Designing a Minibinder for an Oyster C-Type Lectin Domain

A surface that mixes carboxylates with exposed hydrophobic groups poses a chemical problem: covering the hydrophobic groups is favorable, but stripping water from the charges beside them is costly. Such a site lies on this target, a C-type lectin domain-containing protein from oysters (Ostreidae). All structures and binding outcomes here are computed, and none is measured in an assay.

The target sequence is: MIRTIGCLFNLLHIAFGCLIGWTPFNTSCYHLSGESTSWMDAMKMCEMRGAYLAHVDAASEDDFITSLMKTNGVHNVWLGGSDWSVEGQWVWEPEGTPFQYSRFSSGKPDNKNGENCLVKQAHHHYHWNDNDCDDHNAYICENRNNLGNPAVG

The starting binder, a helical protein of 66 residues, is: MSGKTIAERIADQERAAAQLLREAEKVRNNPGYSPELKAFHLSPLDRFYRINQAELRELRREAAAQ

A model of the two together, with the target as the first chain:
Amino acid sequence: MIRTIGCLFNLLHIAFGCLIGWTPFNTSCYHLSGESTSWMDAMKMCEMRGAYLAHVDAASEDDFITSLMKTNGVHNVWLGGSDWSVEGQWVWEPEGTPFQYSRFSSGKPDNKNGENCLVKQAHHHYHWNDNDCDDHNAYICENRNNLGNPAVG
Amino acid sequence: MSGKTIAERIADQERAAAQLLREAEKVRNNPGYSPELKAFHLSPLDRFYRINQAELRELRREAAAQ
Repeated sequence: MIRTIGCLFNLLHIAFGCLIGWTPFNTSCYHLSGESTSWMDAMKMCEMRGAYLAHVDAASEDDFITSLMKTNGVHNVWLGGSDWSVEGQWVWEPEGTPFQYSRFSSGKPDNKNGENCLVKQAHHHYHWNDNDCDDHNAYICENRNNLGNPAVG
Repeated sequence: MSGKTIAERIADQERAAAQLLREAEKVRNNPGYSPELKAFHLSPLDRFYRINQAELRELRREAAAQ
């Protein structure tokens, strides 16, 4: 039956979830990088993997990313936020959507010295900071684990 | 809005524009990037800069209307 084959394909897609080396949370898959790069390079490395720098839309997602950092001994990660396009207006890139949730450290962002890129830092209790985009940090890629995104494995 | 004046918003926008141009220069001068990676990394900087300049034009228009 042709429909039986279609059902098996859908079941296999659901059953496999995230790619090898990616960790599921809610409806997304996450990859913590093994290397440190500039924010721009991190964004491009995620895009080359068919993903984007992580967008953090809820406290539970922020807590999950904290656990990834702790498990892997990583102290700083780039997230997908920037105010490159309009200074002082933080958005998730590449779409440019406003933050609905934020976890900036007290007094941040201070928008000093052209710090335009979003970093999550262990030494700030894993809260967020605006940072020089040329600094080198690890990064977290996010890929939506939904019907439009093929899983491997 | 953080309560900044139009003039302060213009200055902040101009500062971000200057940083975007410096980041683009770093990409162009990176000896570790292939021409393909340079083009790839320059693409989003160009987009950010175009949006930045559009916002700057709006701010300057608003300032002139005061």

The starting design has no reliably predicted binding position. Each candidate is made from the running best and compared with it, and changes are always to the binder.

With Glu23Gln/His41Gln, the modelled complex seems more tightly bound. A defined arrangement appears: Gln23, in the first helix, lies against target Trp84 and hydrogen-bonds to target Asp134, while Gln41, in the second, hydrogen-bonds to target Asp41 and touches target Lys44. Amides can donate hydrogen bonds to carboxylates, and the old Glu23 may have been repelled, but neither change is tested alone. Both are carried forward.

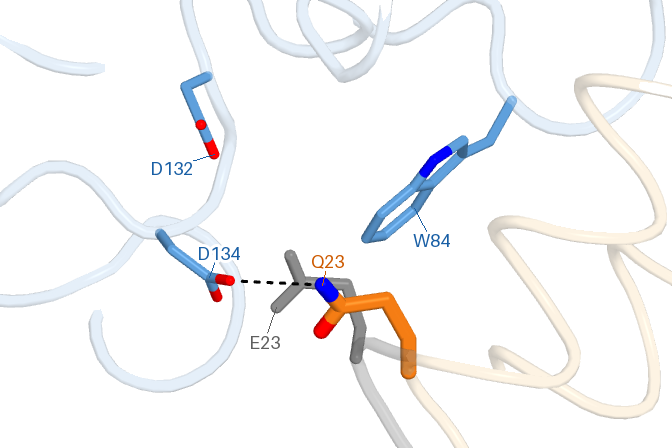
Glu23Gln near target Trp84 and Asp134, with the old side chain gray, the new one orange and target residues blue. These views use one predicted model apiece and draw its polar contacts as dashes; only those that persist from model to model count as bonds in the text.

The prediction for Leu20Glu/Leu37Phe is greatly impaired binding. Leu20 in the first helix rests on target Trp84 and Leu37 in the second on target Lys44, but the variant has no dependable placement. Either a new charge near an acidic loop or a bulky ring could be responsible. Neither change is kept.

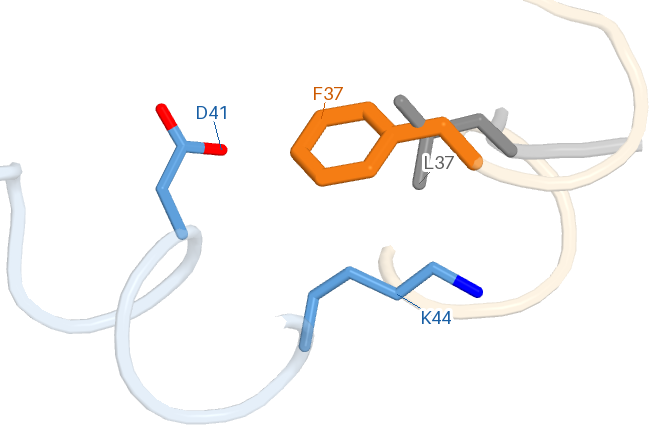
Leu37Phe, superimposed on the running best, with target Asp41 and Lys44.

The Ala16Lys variant's predicted affinity is higher than that of the running best. Alanine at this first-helix position only grazes target Trp84 and Glu87. Lysine lies along that loop, forms salt bridges with target Asp83 and Glu87, and hydrogen-bonds to the Asp83 backbone and target Asn116. Binder Gln19 also gains a hydrogen bond to Asn116. A long, positive side chain appears well matched to this acidic patch, and Lys16 is retained.

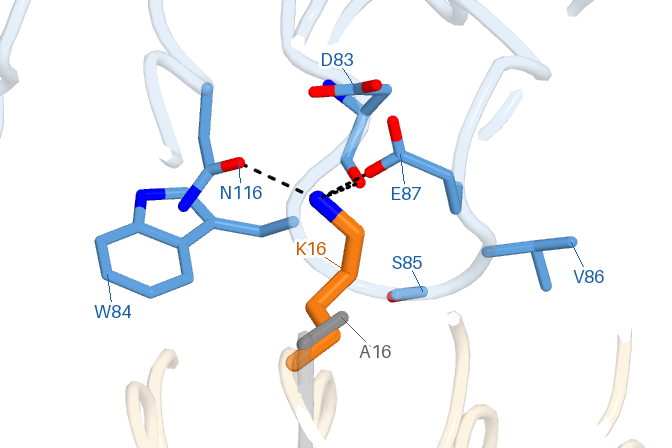
Ala16Lys with target Asp83, Trp84, Glu87 and Asn116.

With Leu45Met in place, the target is predicted to be engaged less well. Either residue, in the second helix, contacts target Met40. Binder Phe48 gains contact with Met40 and binder Pro44 loses it, while the Lys26 salt bridge to target Asp134 and the Tyr33 hydrogen bond to target Asp41 disappear. The unbranched side chain may seat the binder differently. Leu45 stays.

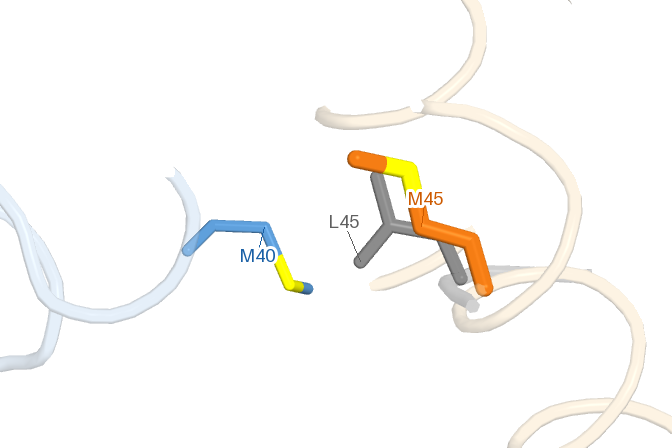
Leu45Met with target Met40.

With Pro44Met, the computed complex seems more tightly bound. Proline already touches target Met40 and Met43, and methionine extends this contact to target Trp39. Nearby, binder Phe40 gains contact with Met43, and binder Phe48 makes a backbone hydrogen bond with target Ser85. Fuller coverage of the hydrophobic patch probably helps, as may removing a proline from the second helix. Met44 is carried forward.

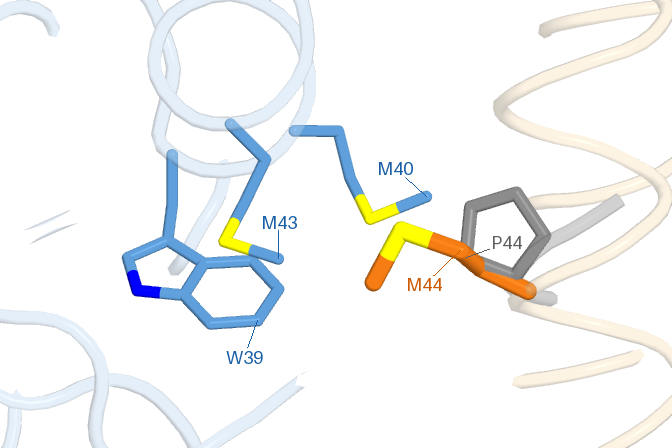
Pro44Met with target Trp39, Met40 and Met43.

Asp12Met/Gln13Leu gives essentially unaltered predicted binding. In the first helix, position 12 still touches target Glu87 and position 13 target Val86, but leucine cannot make glutamine's hydrogen bonds to the backbone of target Ser85 and Glu87. Removing an acid beside Glu87 might offset that loss. The pair is not adopted.

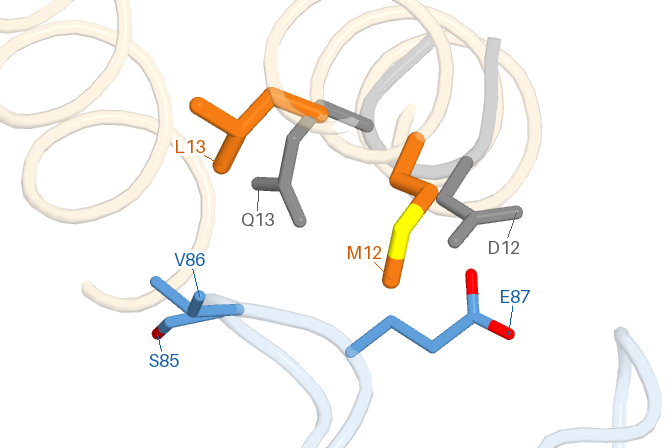
Asp12Met and Gln13Leu with target Ser85, Val86 and Glu87.

For Leu20Ile/Leu37Met, predicted affinity exceeds that of the running best. Isoleucine keeps the contact with target Trp84, while methionine keeps that with target Lys44 and also reaches target Asp41. The longer side chain may fit better against the target helix, although the two contributions cannot be separated. Both changes are kept.

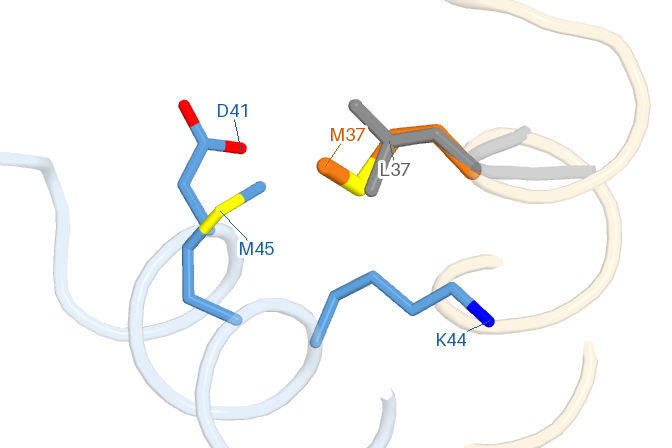
Leu37Met with target Asp41, Lys44 and Met45.

With Phe40Ile, modelled engagement of the target is poorer. The phenylalanine ring, in the second helix, spreads across target Met43, Lys44 and Glu47, whereas isoleucine scarcely reaches Glu47. Binder Tyr33 and Met37 also lose their packing against target Asp41. A short, branched side chain seems unable to cover this surface, so Phe40 remains.

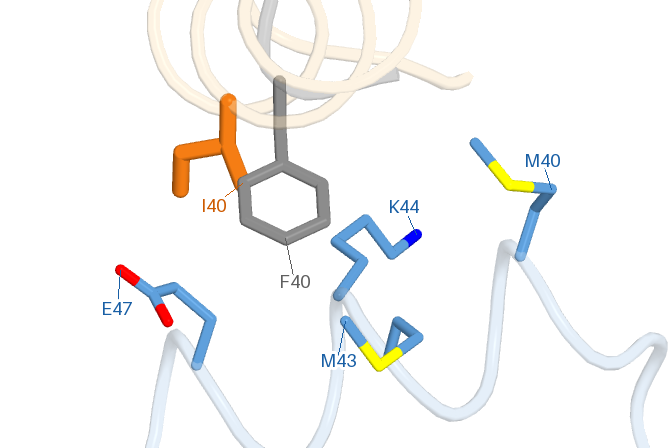
Phe40Ile with target Met43, Lys44 and Glu47.

With Ile20Gly, the predicted complex seems about as tightly bound. Glycine gives up nearly all contact with target Trp84, but binder Leu45 now touches that ring and may compensate. Some contacts with target Ser85 also lapse. The side chain at position 20 appears dispensable, but with no gain from removing it, Ile20 stays.

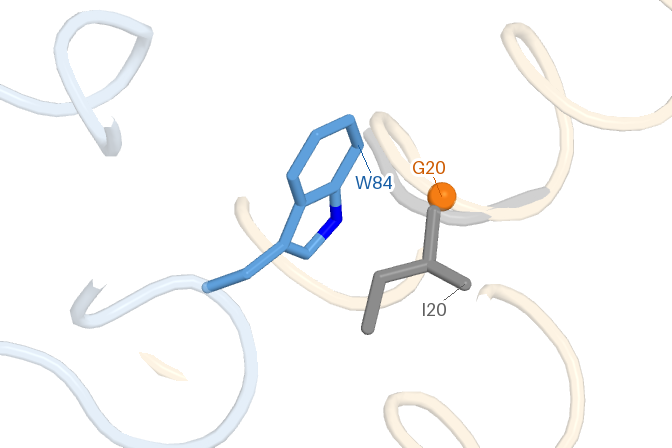
Ile20Gly with target Trp84.

The model reports impaired binding for Leu45Lys. Lysine makes little of leucine's contact with target Met40, and binder Phe48 and Asn52 lose interactions with target Ser85. Since methionine also fares worse here, leucine's shape probably matters as well as its hydrophobicity. Leucine is retained.

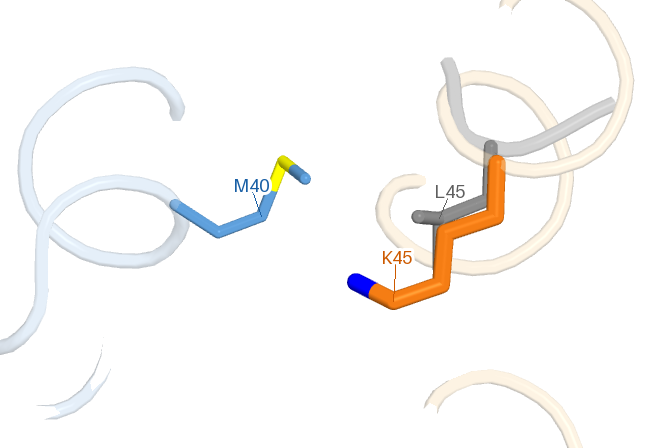
Leu45Lys with target Met40.

The Gln23Asn/Arg47His variant has much lower predicted affinity. The shorter Asn23 still touches target Trp84 but loses the hydrogen bond to target Asp134. In the second helix, Arg47 forms a salt bridge with target Glu93 and hydrogen-bonds to the backbone of target Pro94, whereas histidine only brushes Pro94. Both changes sacrifice polar contacts, so either could account for the drop. Neither is kept.

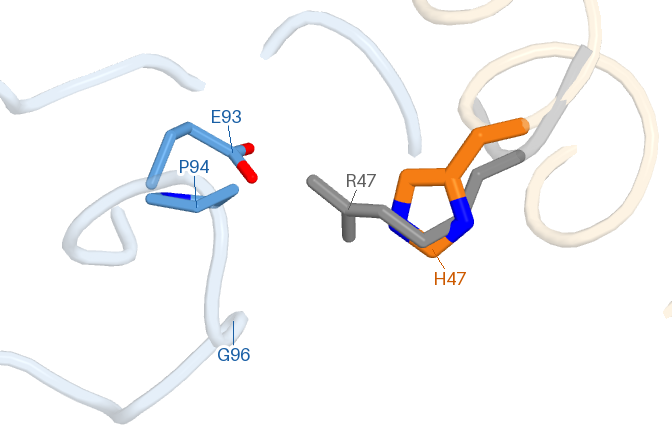
Arg47His with target Glu93, Pro94 and Gly96.

With Lys26Trp/Asn52Leu in place, the target is engaged far less well in the model. Lys26, in the first helix, pairs with target Asp134, but tryptophan finds no lasting contact. Asn52, in the second, hydrogen-bonds to the backbone of target Ser85, which leucine hardly touches. Binder Gln23 also loses its packing on target Trp84. The pair is discarded, with the cost undivided between them.

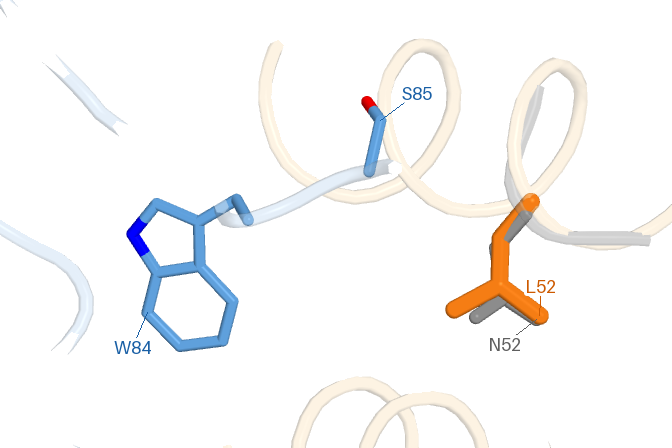
Asn52Leu, from the paired change, with target Trp84 and Ser85.

With Gln19Trp, the computed complex seems more loosely bound. This first-helix glutamine lies on target Trp84 and hydrogen-bonds to target Asn116. Tryptophan touches Trp84 and target Gly114 but loses the hydrogen bond, and the extra bulk apparently does not repay it. Gln19 stays.

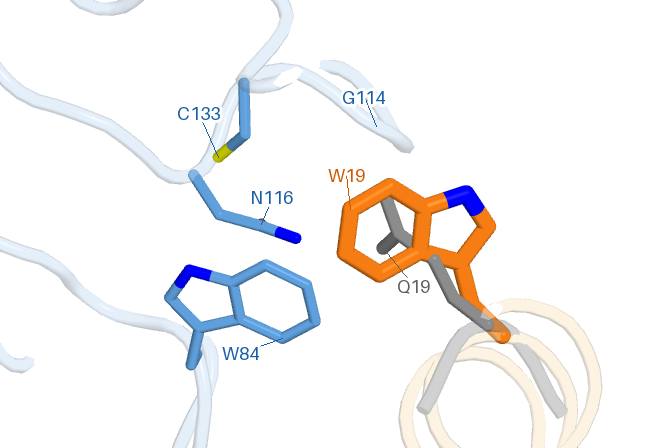
Gln19Trp with target Trp84, Gly114 and Asn116.

The prediction for Ile20Leu/Phe48Gln is severely impaired binding. Phe48, in the second helix, sits against target Trp39, Trp84 and Glu93. Glutamine leaves the tryptophans, hydrogen-bonding instead to target Ser85, Glu93 and the Pro94 backbone. The whole binder shifts, and position 20 moves from Trp84 to target Ser85 and Val86. Since earlier running bests carry Leu20, losing the aromatic ring is the likelier cause. Neither change is kept.

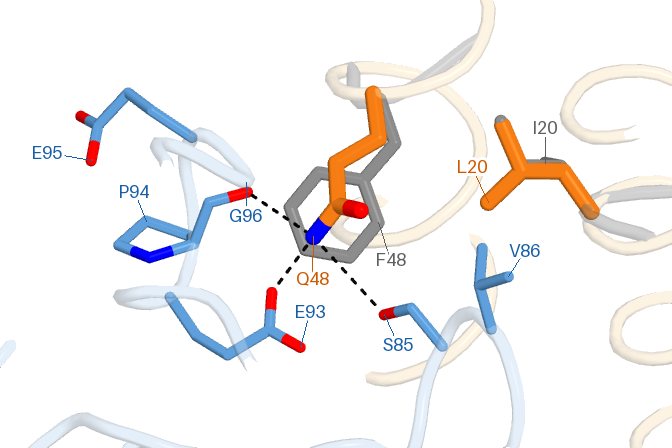
Ile20Leu and Phe48Gln with target Ser85, Val86, Glu93 and Pro94, the running best superimposed on the variant.

Predicted affinity for Lys16Phe/Phe48Tyr is far below that of the running best. Phe16 covers the same target loop as lysine but without its salt bridges or hydrogen bonds. Tyr48 keeps contact with target Trp84 and Glu93 while losing target Trp39 and the backbone hydrogen bond with target Ser85. A ring probably cannot replace the charge at position 16, though the tyrosine may share the cost. Both are discarded.

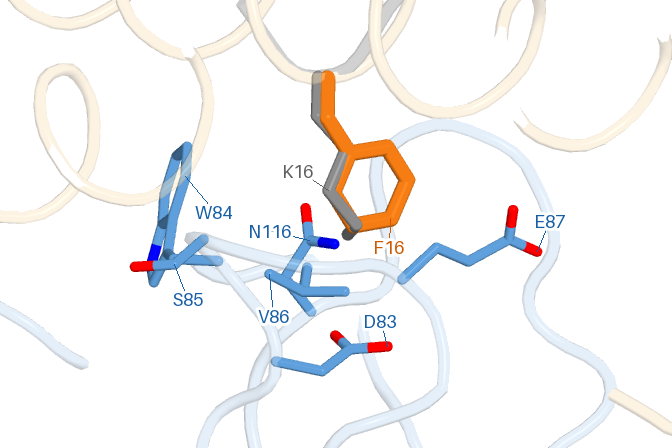
Lys16Phe with target Asp83, Trp84, Glu87 and Asn116.

With Asn52Leu alone, the target is predicted to be engaged about as well as before. The hydrogen bond to target Ser85 is again lost, and leucine makes only glancing contact. That bond therefore seems expendable, which points to Lys26Trp as the main source of the earlier pair's decline. Asn52 stays.

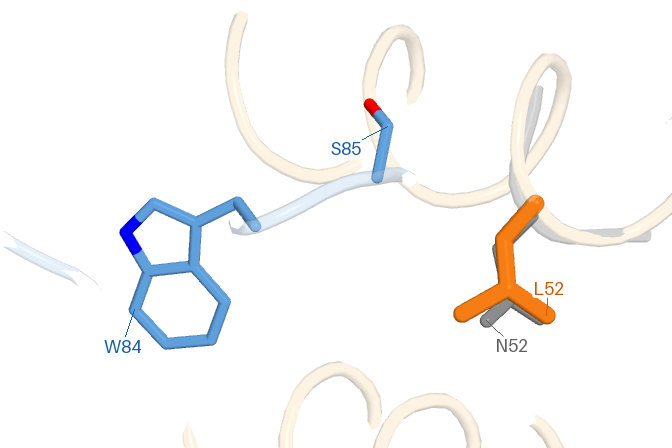
Asn52Leu with target Trp84 and Ser85.

With Gln13Glu/Met37Val, the modelled complex seems just as tightly bound. Glu13 keeps contact with target Val86 and a hydrogen bond to the target Glu87 backbone, losing the one to target Ser85. Val37 still touches target Lys44 but no longer target Asp41. Both positions appear tolerant, which cautions against crediting Met37 alone for the earlier gain. The running best is unchanged.

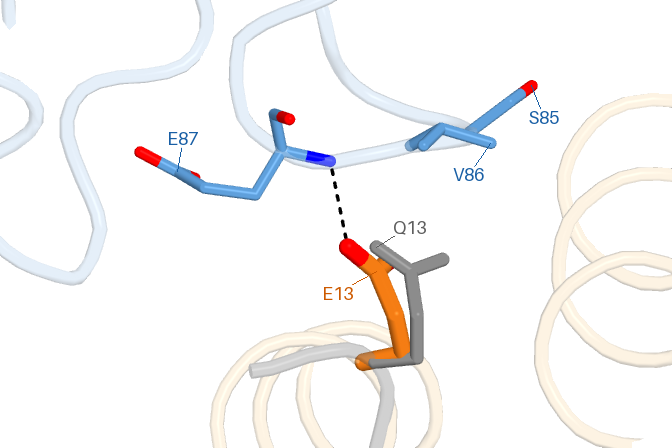
Gln13Glu with target Ser85, Val86 and Glu87.

For Lys16Tyr/Phe40Arg, predicted binding is greatly impaired, and the binder has no reliable placement. The changes remove both the lysine that bridges target Asp83 and Glu87 and the ring that covers target Met43 and Lys44. Earlier candidates suggest that both matter, so the loss cannot be assigned to one. Neither change is kept.

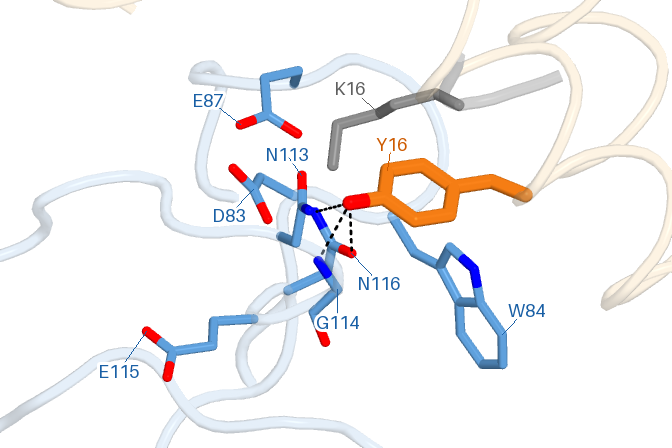
Lys16Tyr with target Asp83, Trp84, Glu87 and Asn116.

The Glu36Gln variant's predicted affinity is about the same as that of the running best. Both side chains, early in the second helix, only skim target Lys44, so the charge probably contributes little. Glu36 stays.

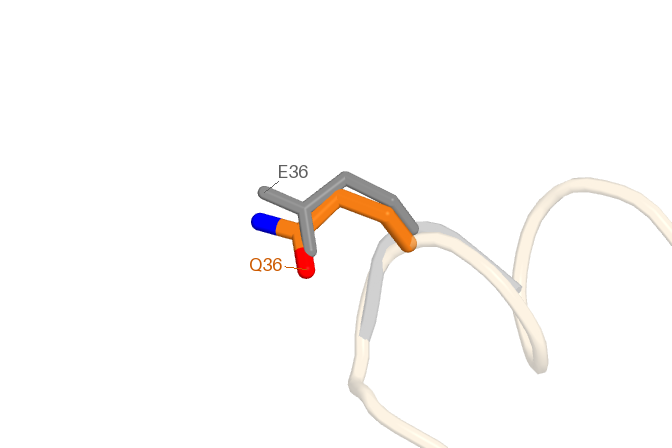
Glu36Gln, with no target residue close enough to be drawn.

The best design overall carries Ala16Lys/Leu20Ile/Glu23Gln/Leu37Met/His41Gln/Pro44Met. Its predicted binding is far better than that of the start, and its interface is confidently modelled.

Its sequence is: MSGKTIAERIADQERKAAQILRQAEKVRNNPGYSPEMKAFQLSMLDRFYRINQAELRELRREAAAQ

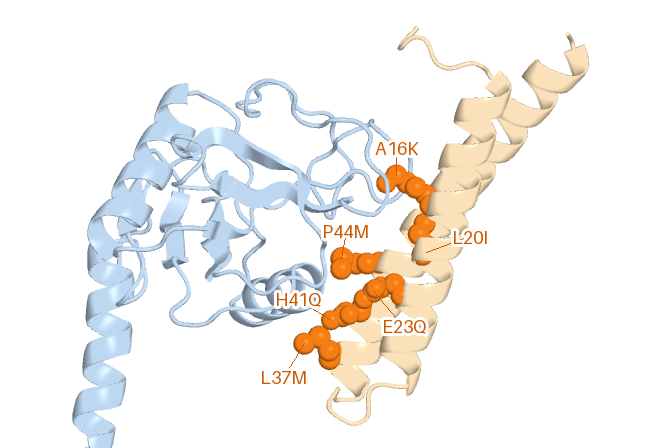
The final complex, with the target pale blue, the binder pale orange and the side chains that differ from the start as orange spheres.

The predictions favor a binder that meets this target's carboxylates with long cations or amides. Lys16 pairs with target Asp83 and Glu87, and Gln19 reaches target Asn116. With support mainly from paired changes, Gln23 and Lys26 suit target Asp134, Gln41 suits target Asp41, and Arg47 suits target Glu93. The hydrophobic surface calls for fitted nonpolar side chains: Phe40 over target Met43 and Lys44, Met44 over target Trp39, Met40 and Met43, Leu45 on target Met40, and probably Phe48 against target Trp39 and Trp84.

Binder positions 12, 13, 20, 36, 37 and 52 tolerate at least some substitution. The predictions argue against aromatic rings in place of the polar residues at 16, 19 and 26, against a short, branched residue at 40, and against methionine or lysine at 45. More tentatively, they disfavor shortening the side chains at 23 and 47 or making position 48 polar.